Nanobody variants against a DUF296 protein from Caldisphaera

A phenylalanine on a helix, with acidic residues close by in the sequence, marks the site that this nanobody covers on the DUF296 domain-containing protein of Caldisphaera sp. Nothing here is measured: structures and outcomes alike are computed.

Target sequence: MKHRIDKNFIIAKLDKDEDLMFQLENLAVLYNINAGIILTGIGMLKNFEVGYFNGSNYDSININERYELVSMHGSITKNEPRLHIHVGLASPKKELIGGHLIRATVDPLVELTILKIDGSFSRVYNPETNLKEFDPVI

Starting nanobody: QVQLQESGGGLVQAGGSLRLSCAVSGILSSFNAMYWYRQAPGKQRELVAIIYSLGNTSYADSAKGRFTISRDNTKNTVYLQMDNLKPEDTAVYYCNAWTPGDAYWGQGTQVTVSS

The two are predicted to dock like this:
């Protein structure tokens, strides 16, 4: 992975066979990100899992083939789940699928930009939704 | 209530090995992933290894080729085998898991590697 910071923008290029979620955790540690917004992510992914929240857990699919990463957005918080990321992925037939990103392997690359915000974001449990929800205030 | 409990830390000489265990008081297979983190004195907590529910693994560059994460669903236990230990591996090691509604941390186990 190659990366730098310019003002509050972290710009990274992930290389083939890197774990996307692992490298996002590494960037959050390296740049001390307690509040972040994933602005863009483009490239290609293989061996990925995307989920749909069913009210208690994620119903997910696993795809081993290489898909085009056409959108990637999310938030980074101080506490777990630290990463909340949704993706859009296009098949070789250009059919789009997507959802909550659980895991993915980079092939051949991903270009991504993260906005580091001063202070912190948190995840706070809401029993009505059964989720640790994004809180930009606490 | 899910609880995580680490064990197997201690003092070891450089080049030695340790096996950390994380006992899970709930159903281990209900988590999408299990994590090992470490925190050295005066440093930020860093991710060391991941094992996903399908058995895929990932490692920090500092751990690749030396550390192996594994699980035993019959014992509800996750392991971190640490070989060829170095003084820079000295840290408190934590296991972690989360669900959409909660996050779980163990108390940590101290690993000290002497030169």
């Amino acid at each position: 992975m190659k990366h730098r910071i310019d003002k509050n923008f972290i710009i990274a290029k992930l290389d083939k066979d890197e774990d996307l979620m692992f490298q996002l955790e590494n960037l959050a540690v390296l740049y001390n990100i307690n509040a972040g917004i994933i602005l863009t992510g483009i490239g290609m992914l293989k061996n990925f899992e995307v989920g749909y929240f069913n009210g208690s857990n994620y119903d997910s699919i696993n795809i081993n083939e290489r898909y085009e990463l056409v959108s990637m957005h999310g938030s980074i918080t101080k506490n777990e789940p630290r990463l909340h990321i949704h993706v859009g992925l296009a098949s070789p037939k250009k059919e789009l699928i997507g959802g909550h990103l659980i895991r993915a392997t980079v092939d051949p690359l991903v270009e991504l930009t993260i906005l580091k915000i001063d202070g912190s974001f948190s995840r706070v449990y809401n029993p009505e939704t059964n989720l640790k929800e994004f809180d930009p205030v606490i | 209530q899910v609880q995580l409990q680490e064990s197997g830390g201690g003092l070891v000489q450089a080049g030695g090995s340790l096996r950390l265990s994380c006992a899970v008081s709930g159903i281990l297979s209900s988590f999408n992933a299990m994590y090992w983190y470490r925190q050295a004195p005066g440093k930020q907590r860093e991710l060391v290894a991941i094992i996903y529910s399908l058995g895929n693994t990932s490692y920090a560059d500092s751990a690749k080729g030396r550390f192996t994460i594994s699980r035993d669903n019959t014992k509800n236990t996750v392991y971190l085998q640490m070989d060829n230990l170095k003084p820079e591996d000295t840290a408190v090691y934590y296991c972690n898991a989360w669900t959409p509604g909660d996050a779980y941390w163990g108390q940590g186990t101290q690993v000290t590697v002497s030169s």

Numbering is sequential along each chain and follows no antibody scheme. The phenylalanine is target Phe22, and in the starting model binder Leu47, Ile50, Ser58 and Ala60 gather around it. Binder Tyr52 and Ser58 hydrogen-bond to target Asp19. In CDR3, binder Pro100 rests against target Phe53 and Tyr58 and pairs its backbone with that of target Lys132. Binder Trp98, Ala103 and Trp105 lie against target Glu80.

All replacements are in the binder. Each variant is built on the baseline, meaning the best design so far, and is compared with it.

The Asn32Tyr and Ser58Ala variant is predicted to perform better against the target than the starting design. In CDR1, Asn32 meets only target Ile102, whereas tyrosine also reaches target Tyr58, lying against it and hydrogen-bonding to its backbone. In CDR2, Ala58 gives up the serine's hydrogen bond to target Asp19 but stays against Asp19 and Phe22. The longer aromatic side chain plausibly helps, as may a methyl group beside the target's phenylalanine, though their shares cannot be separated. Both replacements enter the baseline.

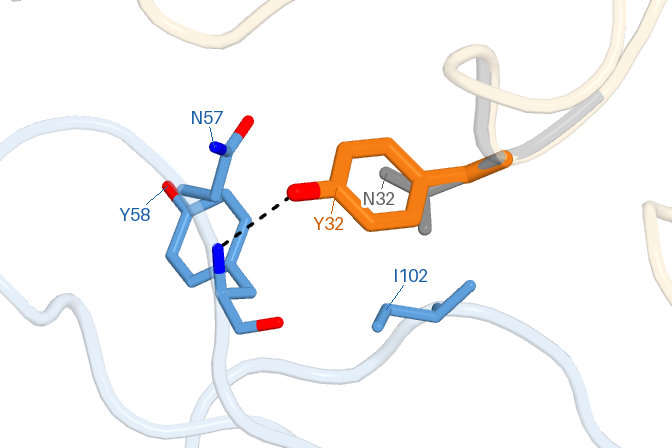
Asn32Tyr, with the old side chain in gray, the new one in orange, and target Asn57, Tyr58 and Ile102 in blue. Here and below, any dashes link polar atoms that lie close in one sampled model; the text counts only contacts that most of the models share.

If the binder takes on Gly101Gln and Asp102Asn, its engagement with the target is expected to improve. Gly101 in CDR3 only grazes the surface, while glutamine hydrogen-bonds to the backbone of target Ser56 and Asn130 and rests against target Tyr125 and Asn130. Binder residue 102 just brushes target Lys132 in either form. The contacts suggest that a long, polar side chain at 101 reaches backbone groups that glycine leaves unused. Both replacements are carried forward.

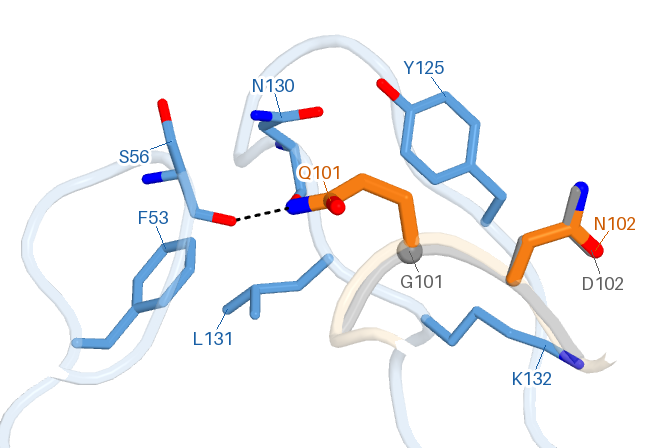
Gly101Gln and Asp102Asn beside target Ser56, Tyr125, Asn130 and Lys132.

With Tyr32Val and Trp98Phe, the nanobody is predicted to bind far worse. In the baseline, binder Tyr32 spans target Tyr58 and Ile102, and Trp98 of CDR3 leans on target Pro81. Both replacements shrink the side chain, and valine has no hydroxyl to offer the target's backbone. The variant cannot be placed reliably on the target, so lost reach is only a possible explanation. The baseline stands.

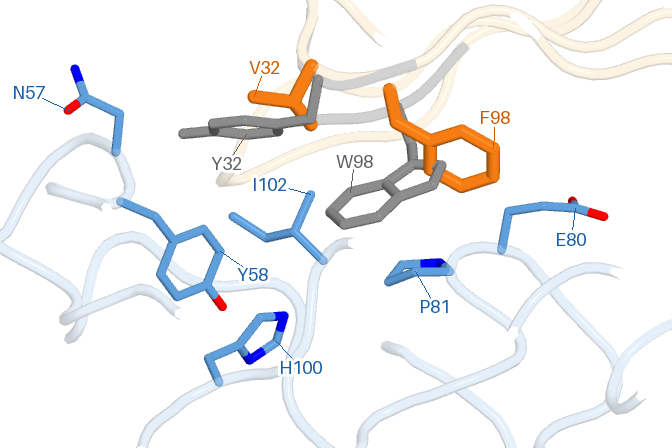
Tyr32Val and Trp98Phe laid onto the baseline pose, near target Tyr58, Pro81 and Ile102.

The Tyr52Asp and Ala103Tyr variant falls far below the baseline in the predictions. Tyr52 in CDR2 hydrogen-bonds to target Asp19 and lies along target Arg103, so aspartate here would bring like charges together near Asp19. In CDR3, tyrosine may crowd the spot where alanine meets target Glu80. No dependable model of the complex is available to test either idea, and neither replacement is kept.

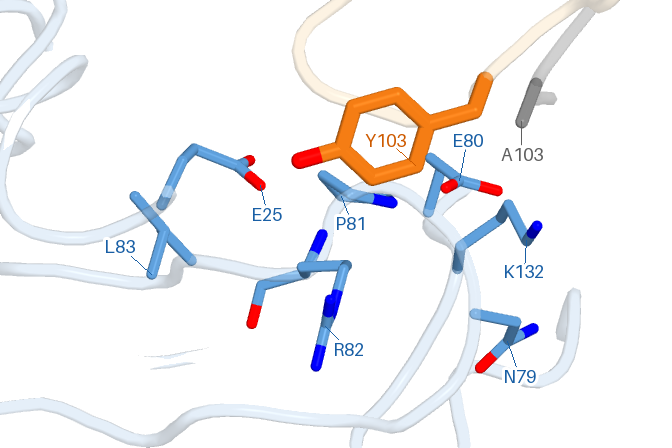
Ala103Tyr laid onto the baseline pose, among target Glu25, Glu80, Pro81 and Lys132.

Against the target, the Tyr32Arg and Ala103Pro variant is predicted to perform far worse than the baseline. Arginine puts a charge where a ring sits against target Tyr58 and Ile102. Proline removes a backbone NH and restricts CDR3 next to target Glu80. Either could be harmful, but the variant's position is too uncertain to show new contacts, and it is set aside.

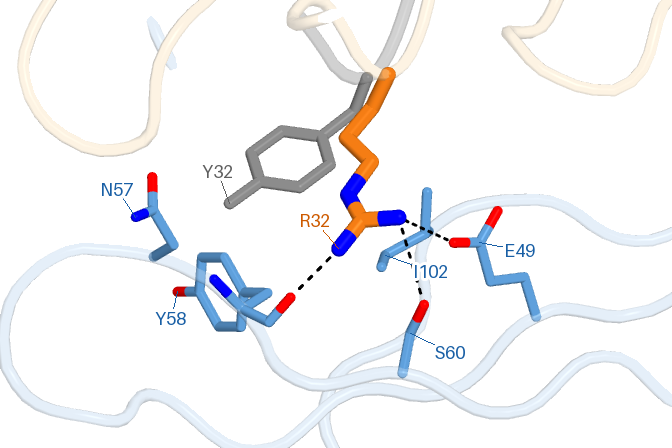
Tyr32Arg near target Glu49, Tyr58, Ser60 and Ile102.

If the binder takes on Tyr32Val and Gln101Tyr, its engagement is expected to be greatly impaired. Valine still touches target Ile102 but loses target Tyr58, including the backbone hydrogen bond. Binder Tyr101 settles against target Phe53, Tyr58 and Leu131, without the glutamine's hydrogen bonds. Next door, binder Pro100 trades target Phe53 for His100 and loses its backbone pairing with target Lys132. The new ring contacts apparently do not repay these losses, and the baseline is unchanged.

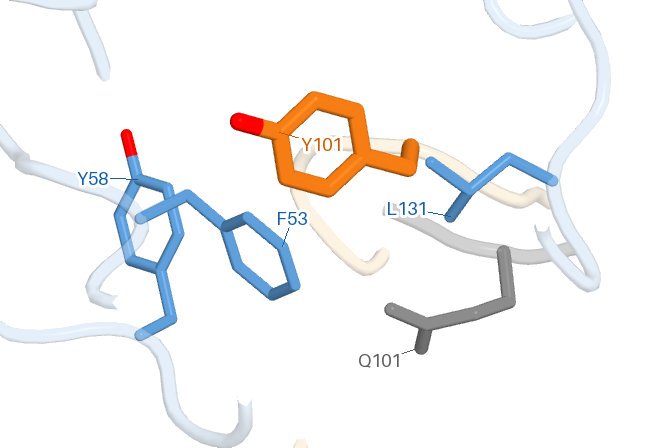
Gln101Tyr with target Phe53, Tyr58 and Leu131, the earlier binder laid onto the new pose.

For the Asn56Tyr and Gln101Phe variant, modelled binding is far weaker. Asn56 in CDR2 only skims target Arg103, so it has little contact to lose. At 101, a phenylalanine side chain cannot hydrogen-bond to the backbone of target Ser56 or Asn130. That makes it the likelier cause, although no trustworthy bound structure confirms this. Both replacements are dropped.

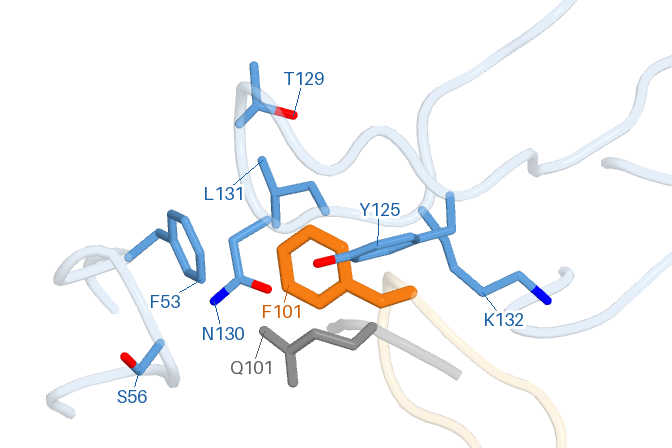
Gln101Phe laid onto the baseline pose, near target Phe53, Ser56, Tyr125 and Asn130.

The Tyr32Met and Ala103Glu variant comes out about level with the baseline in the predictions. Methionine keeps contact with target Tyr58 and Ile102 without the tyrosine's hydrogen bond, which suggests that length and nonpolar surface do much of the work at 32. Binder Glu103 forms a salt bridge with target Lys132 and a hydrogen bond to the backbone of target Glu80. Meanwhile binder Trp98 moves against Glu80, and binder Trp105 loses both its contact and its hydrogen bond there. Gains and losses may cancel, and the baseline stays.

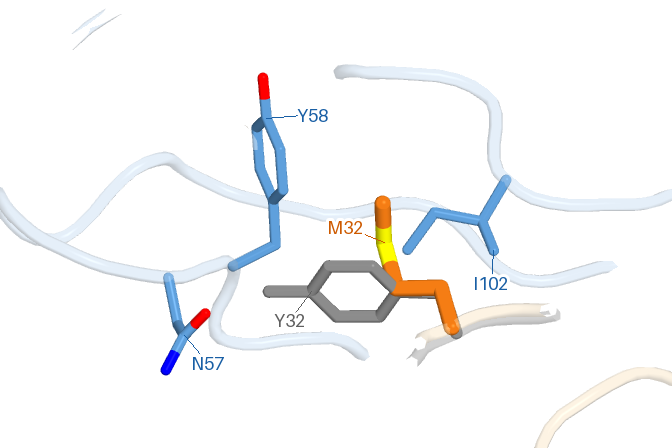
Tyr32Met beside target Asn57, Tyr58 and Ile102.

The Asn96Lys and Asn102Asp variant is predicted to perform better than the baseline. At the base of CDR3, Asn96 hardly reaches target Glu80, but lysine forms salt bridges with target Glu25 and Glu80. Binder Asp102, a return to the starting residue, now lies against target Lys132 in a salt bridge. The same aspartate only brushes that lysine in the starting design, so the pairing seems to depend on the rest of the loop. Matching charges plausibly explain the gain.

The surrounding contacts shift too. Framework Gln44 hydrogen-bonds to the backbone of target Val29, while binder Ala60 leaves target Phe22. Binder Trp98 moves from target Pro81 to Met21 and Ile102, binder Pro100 trades target Phe53 for His100, and binder Gln101 now lies against target Phe53 and Tyr58 with its hydrogen bonds intact. This variant becomes the baseline.

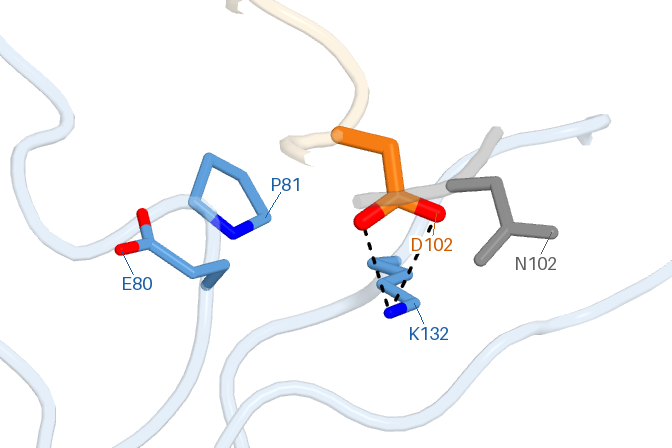
Asn102Asp with target Glu80, Pro81 and Lys132.

If the binder takes on Thr99Arg and Gln101Leu, its engagement is expected to suffer greatly. Thr99 in CDR3 makes only glancing contact with target Pro81, and arginine finds no lasting partner. Leu101 shifts to target His84 and Leu131 and pairs its backbone with target Lys132, abandoning the glutamine's contacts. Binder Lys96 and Ala103 gain contacts, but binder Tyr32 no longer rests on target Tyr58, and Trp105 loses its hydrogen bond to target Glu80. The loop appears to settle less favorably, and the variant is not kept.

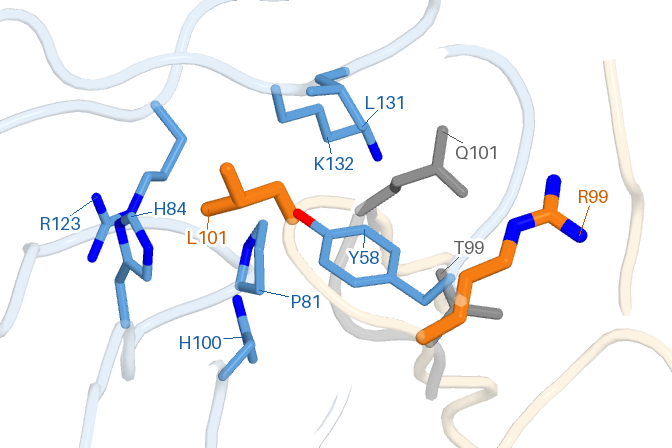
Gln101Leu and Thr99Arg near target Pro81, His84, Leu131 and Lys132.

With Trp98Leu and Ala103Lys, predicted binding is far weaker. Leucine offers less surface than the tryptophan that covers target Met21 and Ile102. Lysine at 103 might seem suited to target Glu80, but glutamate at this position reaches target Lys132, so a positive charge could be repelled. The modelled complex is too uncertain to decide between these readings, and the baseline holds.

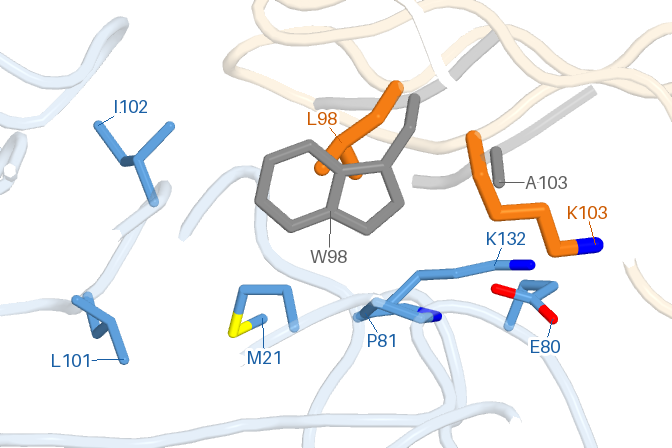
Ala103Lys and Trp98Leu with target Met21, Glu80, Ile102 and Lys132.

The Leu54Tyr and Asn56Tyr variant fares worse than the baseline in the predictions. In CDR2, Tyr54 keeps the leucine's contact with target Asn62, adds a hydrogen bond to it and reaches target Glu49. Binder Tyr56, unlike the asparagine, lies firmly against target Asn47 and Arg103 and hydrogen-bonds to target Asn64. Binder Gln44 loses its bond to target Val29, but otherwise the contacts look richer and do not explain the decline. Neither replacement is retained.

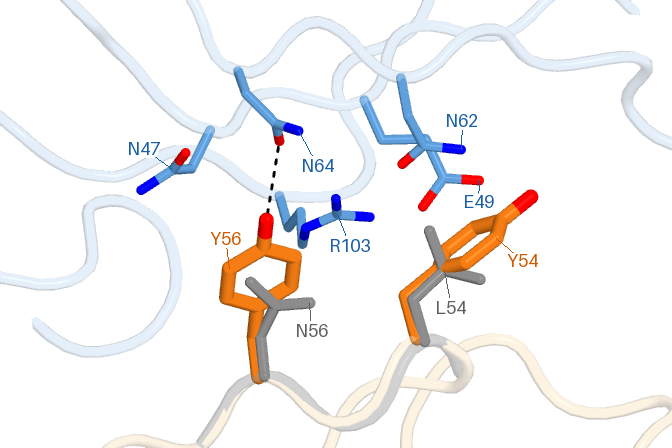
Leu54Tyr and Asn56Tyr among target Asn47, Glu49, Asn62, Asn64 and Arg103.

The Pro100Gln and Gln101Tyr variant is predicted to perform far worse than the baseline. Proline fits against target Tyr58, His100 and Ile102, of which glutamine keeps only Tyr58. Binder Tyr101 touches target Phe53 and Leu131 and holds the backbone of target Ser56, but not that of Asn130. Binder Tyr32 and Gln44 also lose their hydrogen bonds, while Ala60 and Trp98 regain earlier contacts. The proline's rigid ring may help seat both CDR3 and CDR1. The baseline remains.

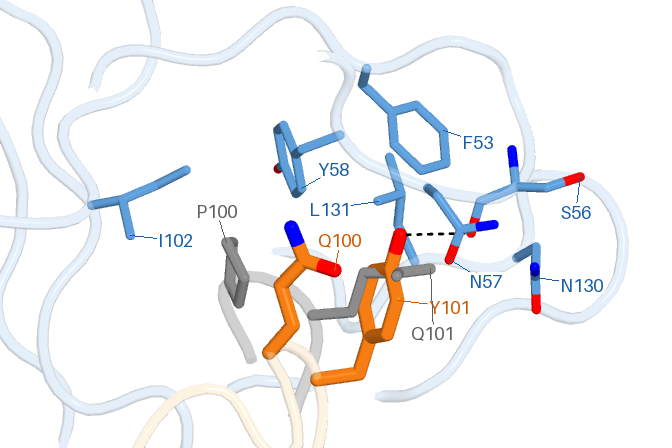
Gln101Tyr and Pro100Gln near target Phe53, Ser56, Tyr58 and Leu131.

If the binder takes on Ile50Tyr and Ala58Trp, its engagement is expected to be severely impaired. Both CDR2 positions sit against target Phe22, and the alanine also touches target Asp19. Large rings probably overfill a space that the target's own ring already occupies, though the variant has no reliable placement in which to see this. It is discarded.

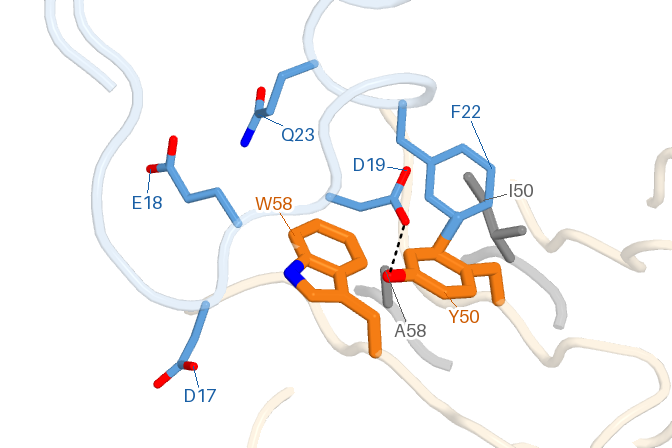
Ala58Trp and Ile50Tyr around target Asp19, Phe22 and Gln23.

For the Pro100Lys and Gln101Asn variant, computed binding is far worse. Lysine only skirts target Ser56, Asn57 and Tyr58, where proline fits closely. Asparagine keeps an amide but is a carbon shorter than glutamine, and it turns to target Leu131 and the backbone of Lys132 in place of Ser56 and Asn130. Binder Ala60 returns to target Phe22, but Gln44 and Trp105 of the binder lose their hydrogen bonds. Length may matter at 101, though losing the proline could suffice. Neither change is kept.

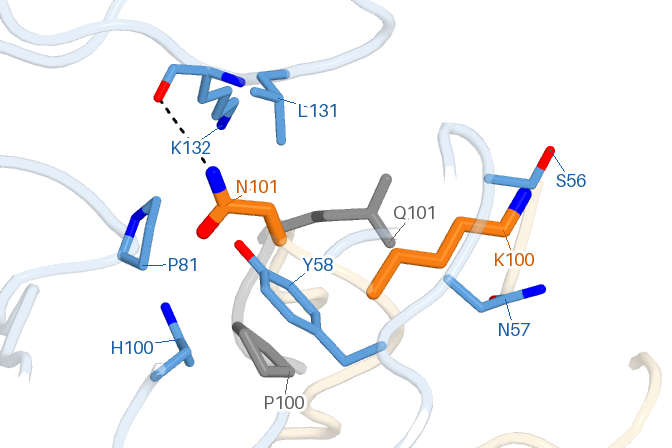
Gln101Asn and Pro100Lys with target Ser56, Tyr58, Leu131 and Lys132.

The Tyr52Leu and Asp102Tyr variant lands far below the baseline in the predictions. Leucine cannot supply the tyrosine's hydrogen bond to target Asp19, and tyrosine at 102 cannot form the salt bridge with target Lys132. Removing polar anchors from both CDR2 and CDR3 is a reasonable explanation, but no credible bound arrangement emerges to support it. The baseline stands.

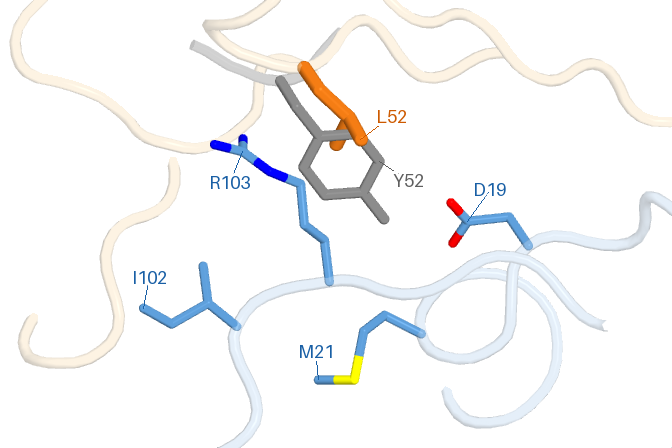
Tyr52Leu beside target Asp19, Met21, Ile102 and Arg103.

Against the target, the Trp98Val and Gln101Met variant is predicted to perform far worse than the baseline. Valine makes no consistent contact where tryptophan reaches target Met21 and Ile102. Methionine lies against target Phe53, Ser56 and Asn130, roughly in the glutamine's place but without its hydrogen bonds. Binder Lys96 also loses its salt bridge to target Glu25, and Pro100 parts from target His100. Lost bulk and lost polarity may both contribute, and the variant is dropped.

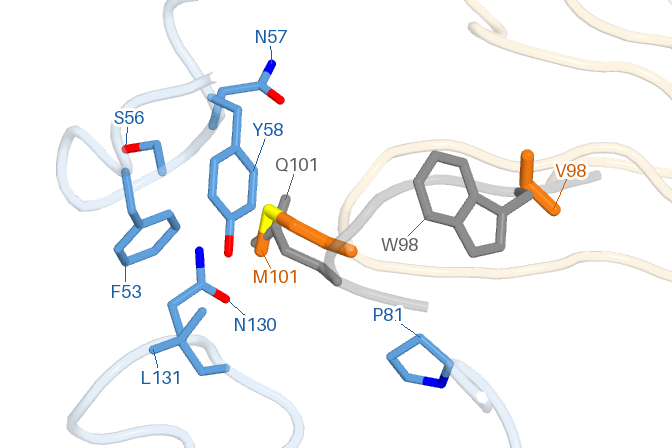
Gln101Met and Trp98Val near target Phe53, Ser56, Pro81 and Asn130.

The best design overall is the baseline that results from Asn96Lys and Asn102Asp, and it is predicted to bind far better than the starting nanobody. It differs from the start by Asn32Tyr, Ser58Ala, Asn96Lys and Gly101Gln, with position 102 back at aspartate.

Final nanobody: QVQLQESGGGLVQAGGSLRLSCAVSGILSSFYAMYWYRQAPGKQRELVAIIYSLGNTAYADSAKGRFTISRDNTKNTVYLQMDNLKPEDTAVYYCKAWTPQDAYWGQGTQVTVSS

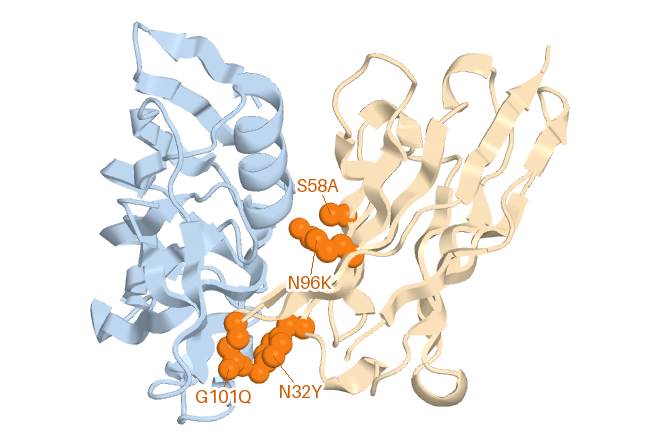
The whole final complex, with the target in pale blue, the binder in pale orange and the side chains that differ from the start as orange spheres.

Because the replacements come in pairs, preferences at single positions are inferences. Around target Phe22, the predictions favor aliphatic side chains, namely binder Leu47, Ile50 and Ala58, with binder Tyr52 bonding to target Asp19. At binder position 32 they favor a long, uncharged residue that spans target Tyr58 and Ile102, either tyrosine or perhaps methionine. The framework adds hydrogen bonds from Tyr37, Gln44 and Trp105 to target Glu25, the Val29 backbone and Glu80, respectively.

In CDR3, the predictions favor a positive charge at 96 between target Glu25 and Glu80, a large aromatic at 98, proline at 100, a glutamine at 101 that reaches the target's backbone, and a negative charge at 102 facing target Lys132. Alanine serves at 103, where glutamate may also be tolerated. They disfavor variants that crowd target Phe22 with rings, shrink binder Trp98, put valine or arginine at 32, or replace binder Tyr52, Pro100 or Gln101, even when the new side chains find contacts of their own.